Minibinder design against a Paenibacillus HTH LytTR-type domain-containing protein

Target sequence: MRVLREDGSGYELDDDEIVFFTTHNNVISVHTRTERYIVPTTLDQLSKAYQDLSFDKVDRSYSVRIDRIEGYHAVRKAVYFEEETTDNTKYAPVSEPNMKKVLKHLEQKKDQP

Starting binder: SLRRRRMLRLNAYLASAYSEVEALLAAGETRRTRRVAERALRVIRRSGFDTEFVRRLRRYFERVLAAL

A model of the two together, with the target as the first chain:
Amino acid sequence: MRVLREDGSGYELDDDEIVFFTTHNNVISVHTRTERYIVPTTLDQLSKAYQDLSFDKVDRSYSVRIDRIEGYHAVRKAVYFEEETTDNTKYAPVSEPNMKKVLKHLEQKKDQP
Amino acid sequence: SLRRRRMLRLNAYLASAYSEVEALLAAGETRRTRRVAERALRVIRRSGFDTEFVRRLRRYFERVLAAL
């Protein structure tokens, strides 16, 4: 995926690093576990382009990579993407209507051989 | 508010201008690329916004013009 660095230079981000997208004020951010990039596009275009990579909309502003979710934080009502969480861990909130499908996926992930 | 609506419209415009410049560069359309990038920079300057998105897009268009 082609994204913009802070200095306005283009960067070819490895799709495997992407864990979720966000949208705020018509601005799309692409998140890895540690970094955030800006992509001047729409959330719908990104979701369609990456639907075969298990992205699903779990909030009005968040589209997460379901197969990269490591767990759910009940107090934050959000998913995370690292086995060992730290103070720098990124969280993606899950709205109430989307909670059941997220929890179902996490349960199925634990049962996979 | 009026300011937030102007920011939303600016962000949408800049995303469209970015997409157009990328397509024009791929097509080798140097003169059209220059026109679109210069217009985008004028729009940014007149807007008075200096958000993270606007700064990254300004730098992008400046880099495009420098490379033509």

All structures and binding effects described here are computed predictions, not laboratory measurements.

The first mutant is R56M, in the binder's third helix. Arg56 hydrogen-bonds to the backbone of target Leu4, lies against Arg5, Glu6 and Ile38, and sits near the like-charged Arg36. Under R56M, predicted affinity holds steady. Methionine touches the same stretch of target without the hydrogen bond or the repulsion, so those losses may cancel. The starting design remains the baseline.

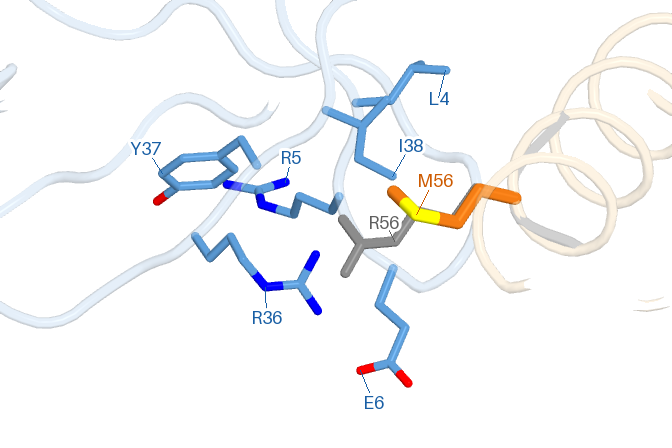
R56M beside target Leu4, Glu6, Arg36 and Ile38, with the old side chain gray, the new one orange and the target's residues blue. The close-ups each come from a single predicted structure, whose polar contacts are dashed; the discussion ignores those that don't recur across predictions.

M7F alters a first-helix residue that rests on target Asn25. The thing to know about M7F is that it leaves the modelled interaction essentially alone. Phenylalanine rests on Asn25 too, apparently adding nothing, so Met7 stays.

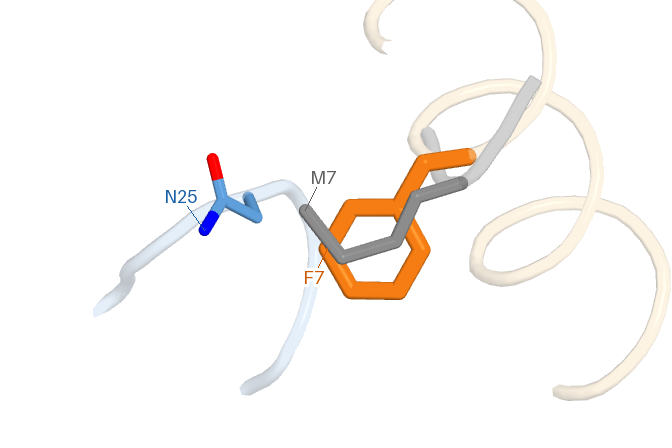
M7F beside target Asn25.

One turn along, N11Y replaces an asparagine that hydrogen-bonds to the backbone of target Asn25 and touches Val27. N11Y is likely, relative to the baseline, very detrimental to binding. The mutant cannot be placed reliably on the target and is dropped. A bulky ring probably does not fit where the short amide reaches the backbone.

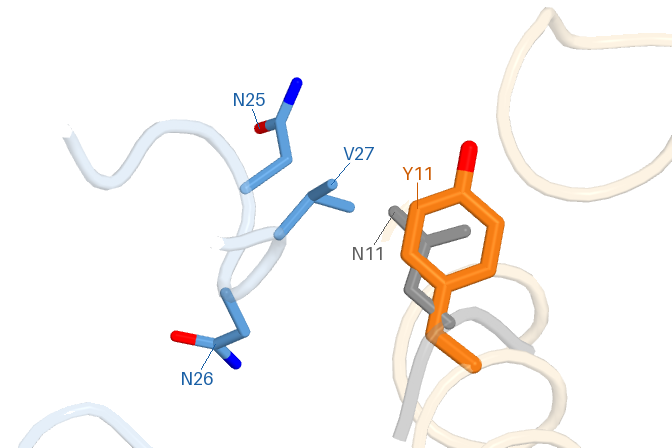
N11Y with target Asn25, Asn26 and Val27.

The next mutant combines Y18F and R56V. Binder Tyr18 lies against target Leu4 and Pro40, while Arg56 has its backbone bond to Leu4 and its position near Arg36. Under the pair, predicted affinity goes up sharply, and this mutant becomes the baseline. Phe18 keeps both contacts, and Val56 touches target Leu4, Glu6 and Ile38, although binder Glu52 now approaches the like-charged target Glu6. Less polar side chains plausibly suit this hydrophobic patch. Neither change is isolated, and R56M suggests that simply removing the arginine is not enough.

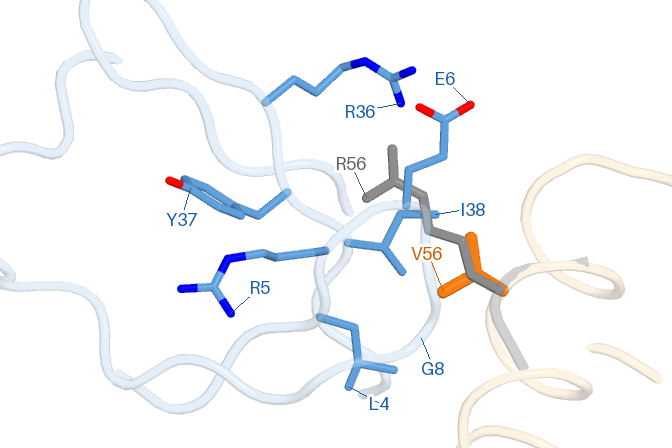
R56V with target Leu4, Glu6, Arg36 and Ile38.

R4H changes binder Arg4, which hydrogen-bonds to target Asn25 in this baseline. The modelled interaction is about as strong with R4H as without it. Histidine only grazes Asn25, suggesting that the bond contributes little. The baseline keeps Arg4.

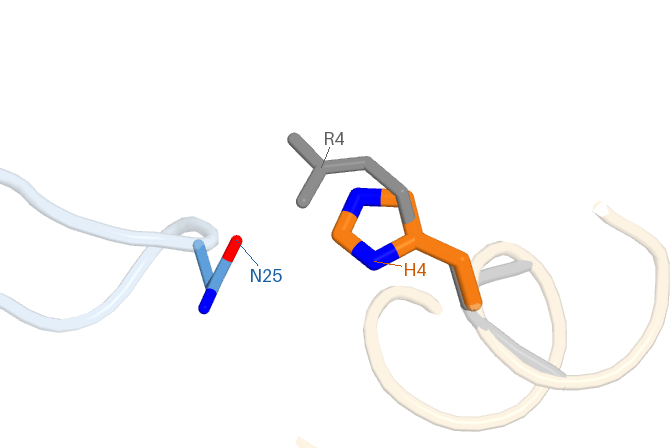
R4H beside target Asn25.

R55Q replaces a third-helix arginine with no consistent target contact. It is likely neutral for binding and is not carried forward. Glutamine also stays clear of the target. Binder Arg4, Asn11 and Leu57 lose their respective contacts with target Asn25, Val27 and Pro40, at no evident cost.

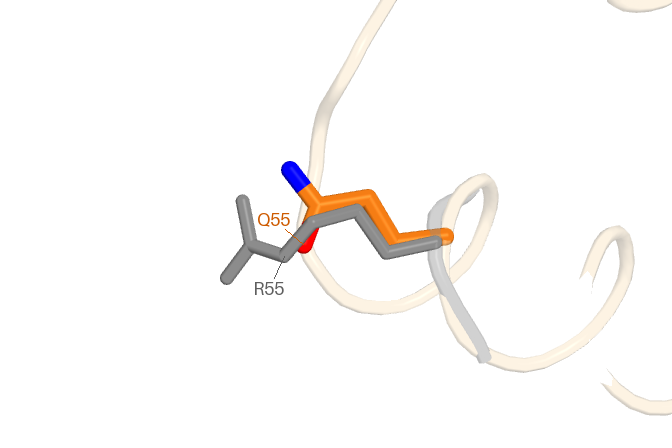
R55Q, with no target residue near enough to draw.

Y60F and R63S come together. Binder Tyr60 covers target Leu4 and Gly8, and Arg63 forms a salt bridge and a backbone hydrogen bond with target Asp7 while touching Gly8 and Ser9. Under these changes, predicted affinity goes down, and the baseline stands. Phe60 keeps its contacts, but Ser63 hardly reaches Gly8, and binder Leu57 leaves target Pro40. Lost coverage of the loop could be responsible, as could the missing tyrosine hydroxyl.

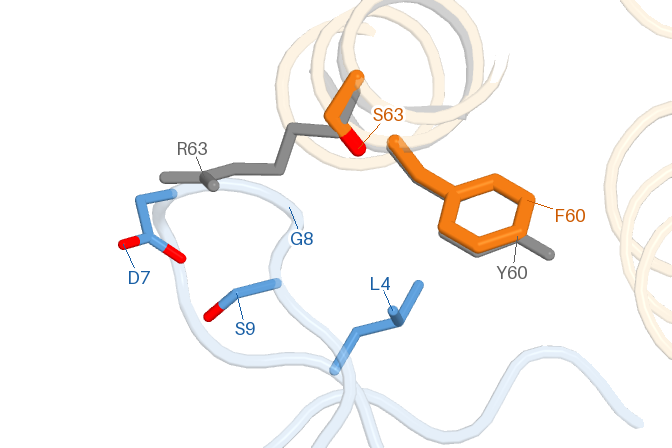
Y60F and R63S with target Leu4, Asp7, Gly8 and Ser9.

R63I changes only the arginine that pairs with target Asp7. The thing to know about R63I is that it leaves the predicted interaction about where it was. Isoleucine gives up the Asp7 bonds but still touches Gly8 and Ser9, and binder Glu22 adds packing against target Arg2. The Asp7 salt bridge therefore seems dispensable. Arg63 stays in the baseline.

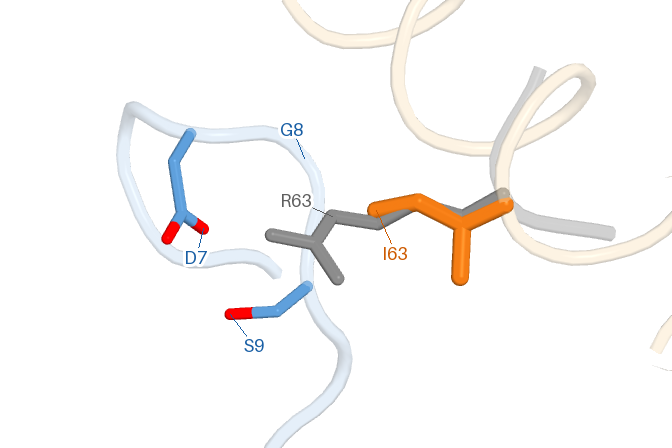
R63I with target Asp7, Gly8 and Ser9.

A15I enlarges a first-helix alanine that touches target Pro40. Relative to the baseline, A15I is likely beneficial for binding, and it is carried forward. Isoleucine reaches Thr41 as well as Pro40, probably filling space that a methyl group leaves empty. The gain comes even though binder Arg4 loses its bond to target Asn25.

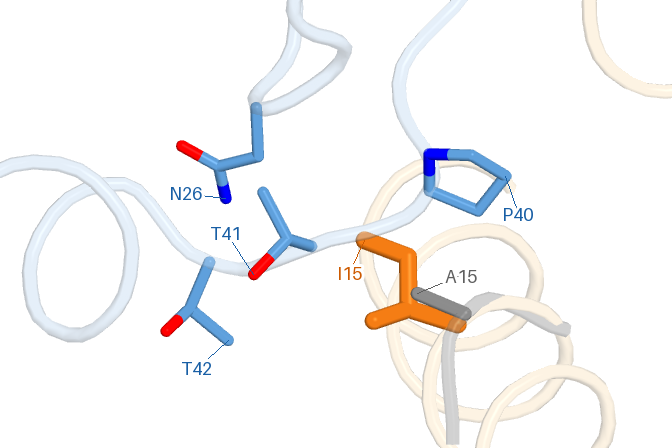
A15I with target Asn26, Pro40, Thr41 and Thr42.

L8E and L57Y replace two binder leucines, Leu8 against target Asn25 and Asn26, and Leu57 against target Leu4. Under this pair, computed affinity goes down, so both are dropped. Glu8 touches only Asn25, while Tyr57 reaches Leu4, Ile38 and Pro40. Binder Asn11 shifts its backbone bond from target Asn25 to Asn26, and Phe18 picks up target Arg2, but Glu52 and Phe53 lose target Ile38 and Pro40 respectively. The tyrosine may crowd its neighbours, though the new charge could also be at fault.

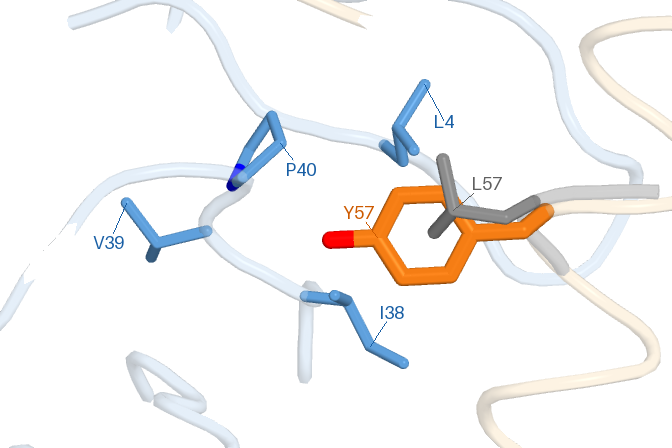
L57Y with target Leu4, Ile38, Val39 and Pro40.

The next mutant carries F53V and R63Y. Binder Phe53 spans target Val27, Ile38 and Pro40, and Arg63 holds the Asp7 loop. The modelled interaction weakens greatly, and the baseline is unchanged. Val53 falls short of Pro40, Tyr63 makes no lasting contact, and binder Glu52 leaves target Ile38. A gap in the hydrophobic centre is a plausible cause, but the two effects cannot be separated.

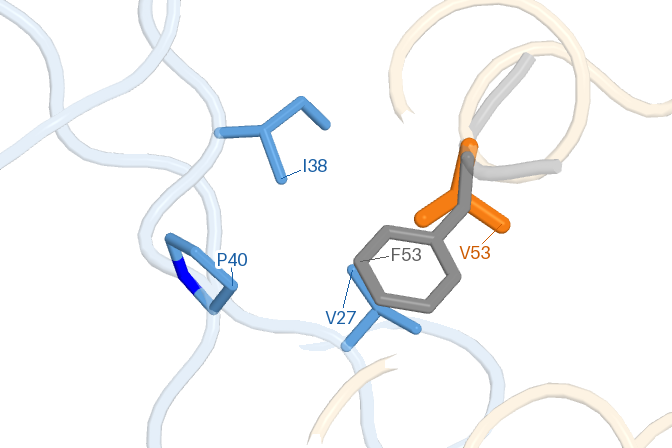
F53V with target Val27, Ile38 and Pro40.

A37I alters a second-helix alanine with no regular target contact, and its partner V56P replaces the valine against target Leu4, Glu6 and Ile38. The pair is likely detrimental to binding and is not kept. Ile37 remains off the interface and Pro56 loses Leu4, while binder Glu52 moves away from target Glu6 and Ile38, and Phe53 from Pro40. Proline lacks the backbone NH that a helix needs, so it may distort this stretch.

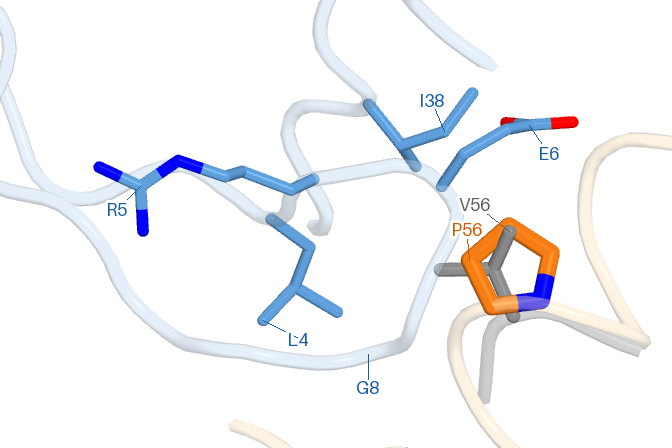
V56P with target Leu4, Glu6 and Ile38.

M7Y and E22V sit at opposite ends of the first helix's contact face, where Met7 touches target Asn25 and Glu22 forms a salt bridge with target Arg2. Under these changes, predicted affinity drops steeply, and neither is kept. Tyr7 only brushes Asn25, and Val22 has no stable partner. Binder Arg4 regains target Asn25 while Asn11 loses Val27. Since position 7 tolerated a ring earlier, the lost salt bridge is the likelier cause.

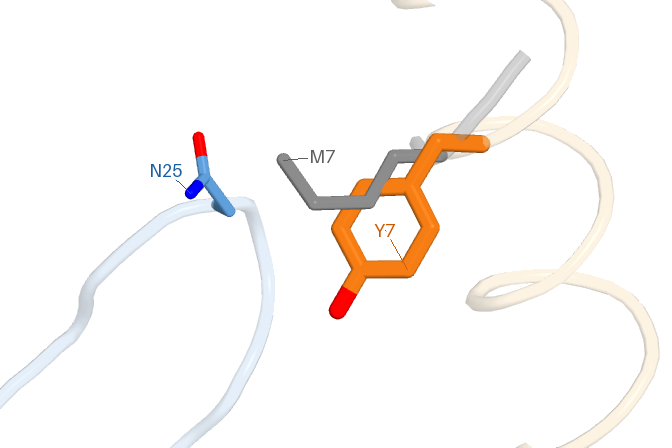
M7Y beside target Asn25.

I15V and F18S shrink the two first-helix residues on target Pro40, of which Ile15 also touches Thr41 and Phe18 also touches Leu4. The thing to know about this mutant is that it greatly weakens the predicted interaction. No dependable bound arrangement emerges, and the baseline stands. Together the changes probably remove too much hydrophobic surface.

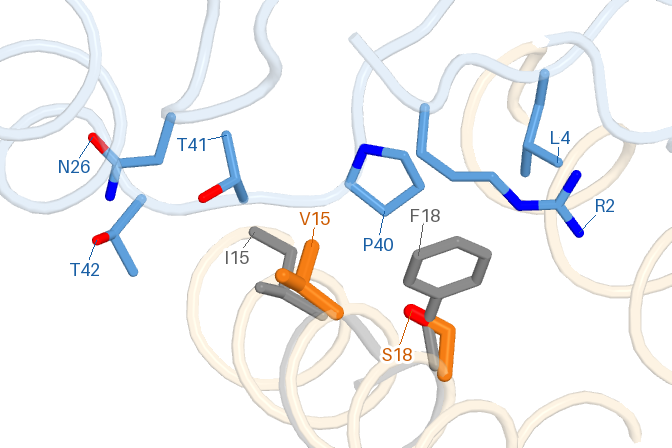
I15V and F18S laid onto the earlier design's pose, with target Leu4, Pro40 and Thr41.

E22A and R63Y replace the binder's salt-bridge partners for target Arg2 and Asp7 respectively. This combination is likely very detrimental to binding and is set aside. Neither new residue settles against the target, although binder Arg4 again bonds to target Asn25. Given the tolerance of R63I, losing Glu22 may matter more, but a cost from Tyr63 is not excluded.

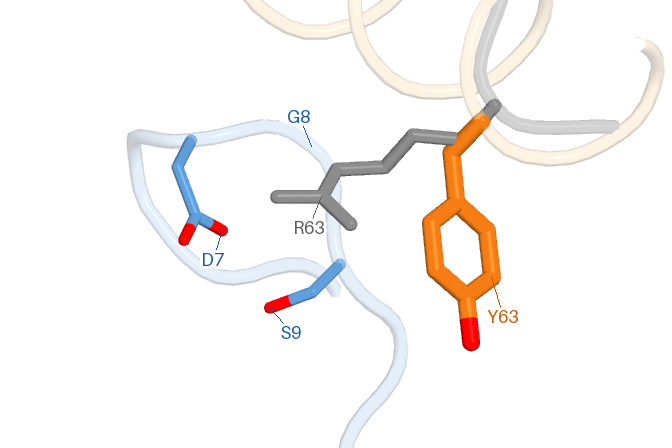
R63Y with target Asp7, Gly8 and Ser9.

E22I changes only the glutamate paired with target Arg2. Under E22I, predicted affinity goes down sharply, so Glu22 stays. Isoleucine makes no consistent contact, and binder Tyr60 loses target Gly8. This single change points to the charge pair as an anchor, which fits the results with valine and alanine here.

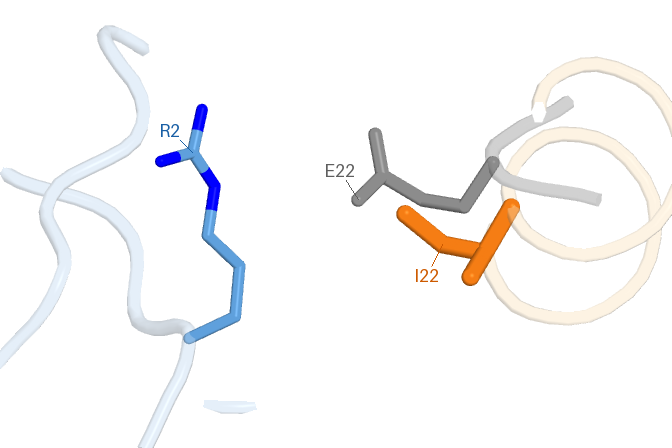
E22I beside target Arg2.

L8Y replaces the binder leucine lying against target Asn25 and Asn26. It leaves the modelled interaction much as it was. Tyrosine touches and hydrogen-bonds to Asn25 but gives up Asn26, apparently an even trade. The baseline keeps Leu8.

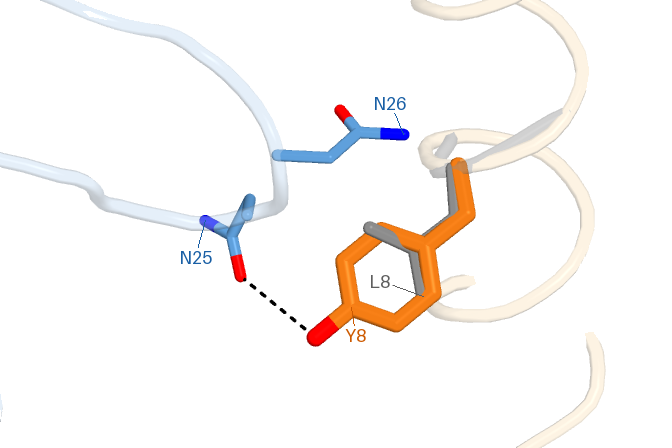
L8Y with target Asn25 and Asn26.

R59M and R63W replace two third-helix arginines. Arg59 bonds to the backbone of target Glu6 and touches Asp7, while Arg63 bonds to Asp7 and touches Gly8 and Ser9. The pair is likely neutral for binding and is not adopted. Met59 still touches Asp7, but Trp63 has no persistent contact. These polar bonds seem to add little, perhaps because water competes for them. The contacts do not explain why this mutant fares better than the one with Ser63.

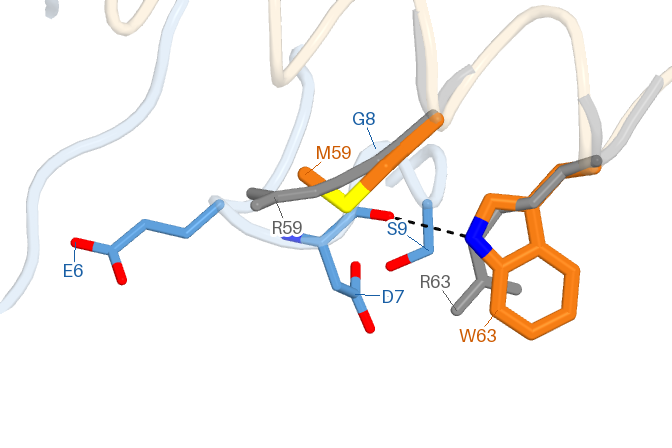
R59M and R63W with target Glu6, Asp7, Gly8 and Ser9.

F18E and R63H replace the binder's ring on target Leu4 and Pro40 and its arginine at the Asp7 loop. Under these changes, predicted affinity falls steeply, and the baseline stands. The mutant has no trustworthy placement on the target. A charge facing the hydrophobic patch is the likelier cause, although neither change is tested alone.

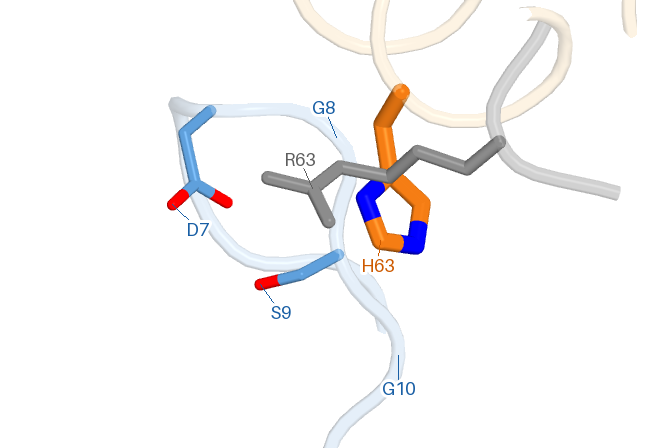
R63H with target Asp7, Gly8, Ser9 and Gly10.

The best design overall carries A15I, Y18F and R56V. Its interface is modelled with confidence, and it is predicted to bind far better than the starting design.

Final binder: SLRRRRMLRLNAYLISAFSEVEALLAAGETRRTRRVAERALRVIRRSGFDTEFVRVLRRYFERVLAAL

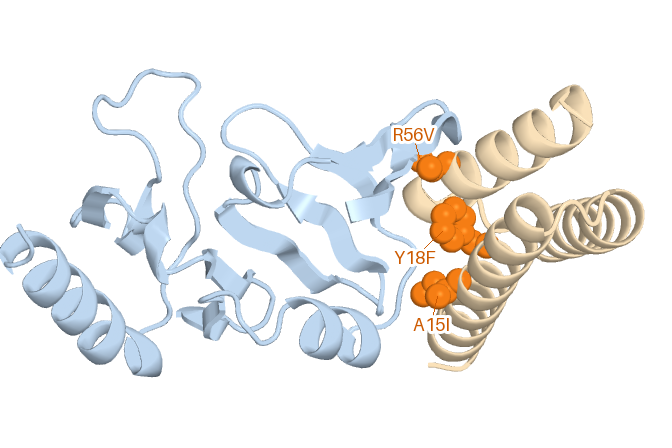
The final complex, with the target pale blue, the binder pale orange and the side chains that differ from the start as orange spheres.

The predictions favor a binder that covers the target's Leu4, Val27, Ile38 and Pro40 with well-fitted hydrophobic side chains. Here that means isoleucine at binder position 15, phenylalanine at 18 and 53, valine at 56 and leucine at 57, although only Ile15 is supported by a single change. They also favor two polar anchors, Glu22 opposite target Arg2 and the compact Asn11 against the backbone of target Asn25. Binder positions 4, 7, 8, 55, 59 and 63 each accept some substitution, though mutants with serine, tyrosine or histidine at 63 all fare worse in combination with other changes. The clearest things to avoid are losing the acid at 22 and placing a bulky ring at 11. The paired changes also argue against a small or charged residue at 18, a smaller one at 53, proline at 56 and possibly tyrosine at 57.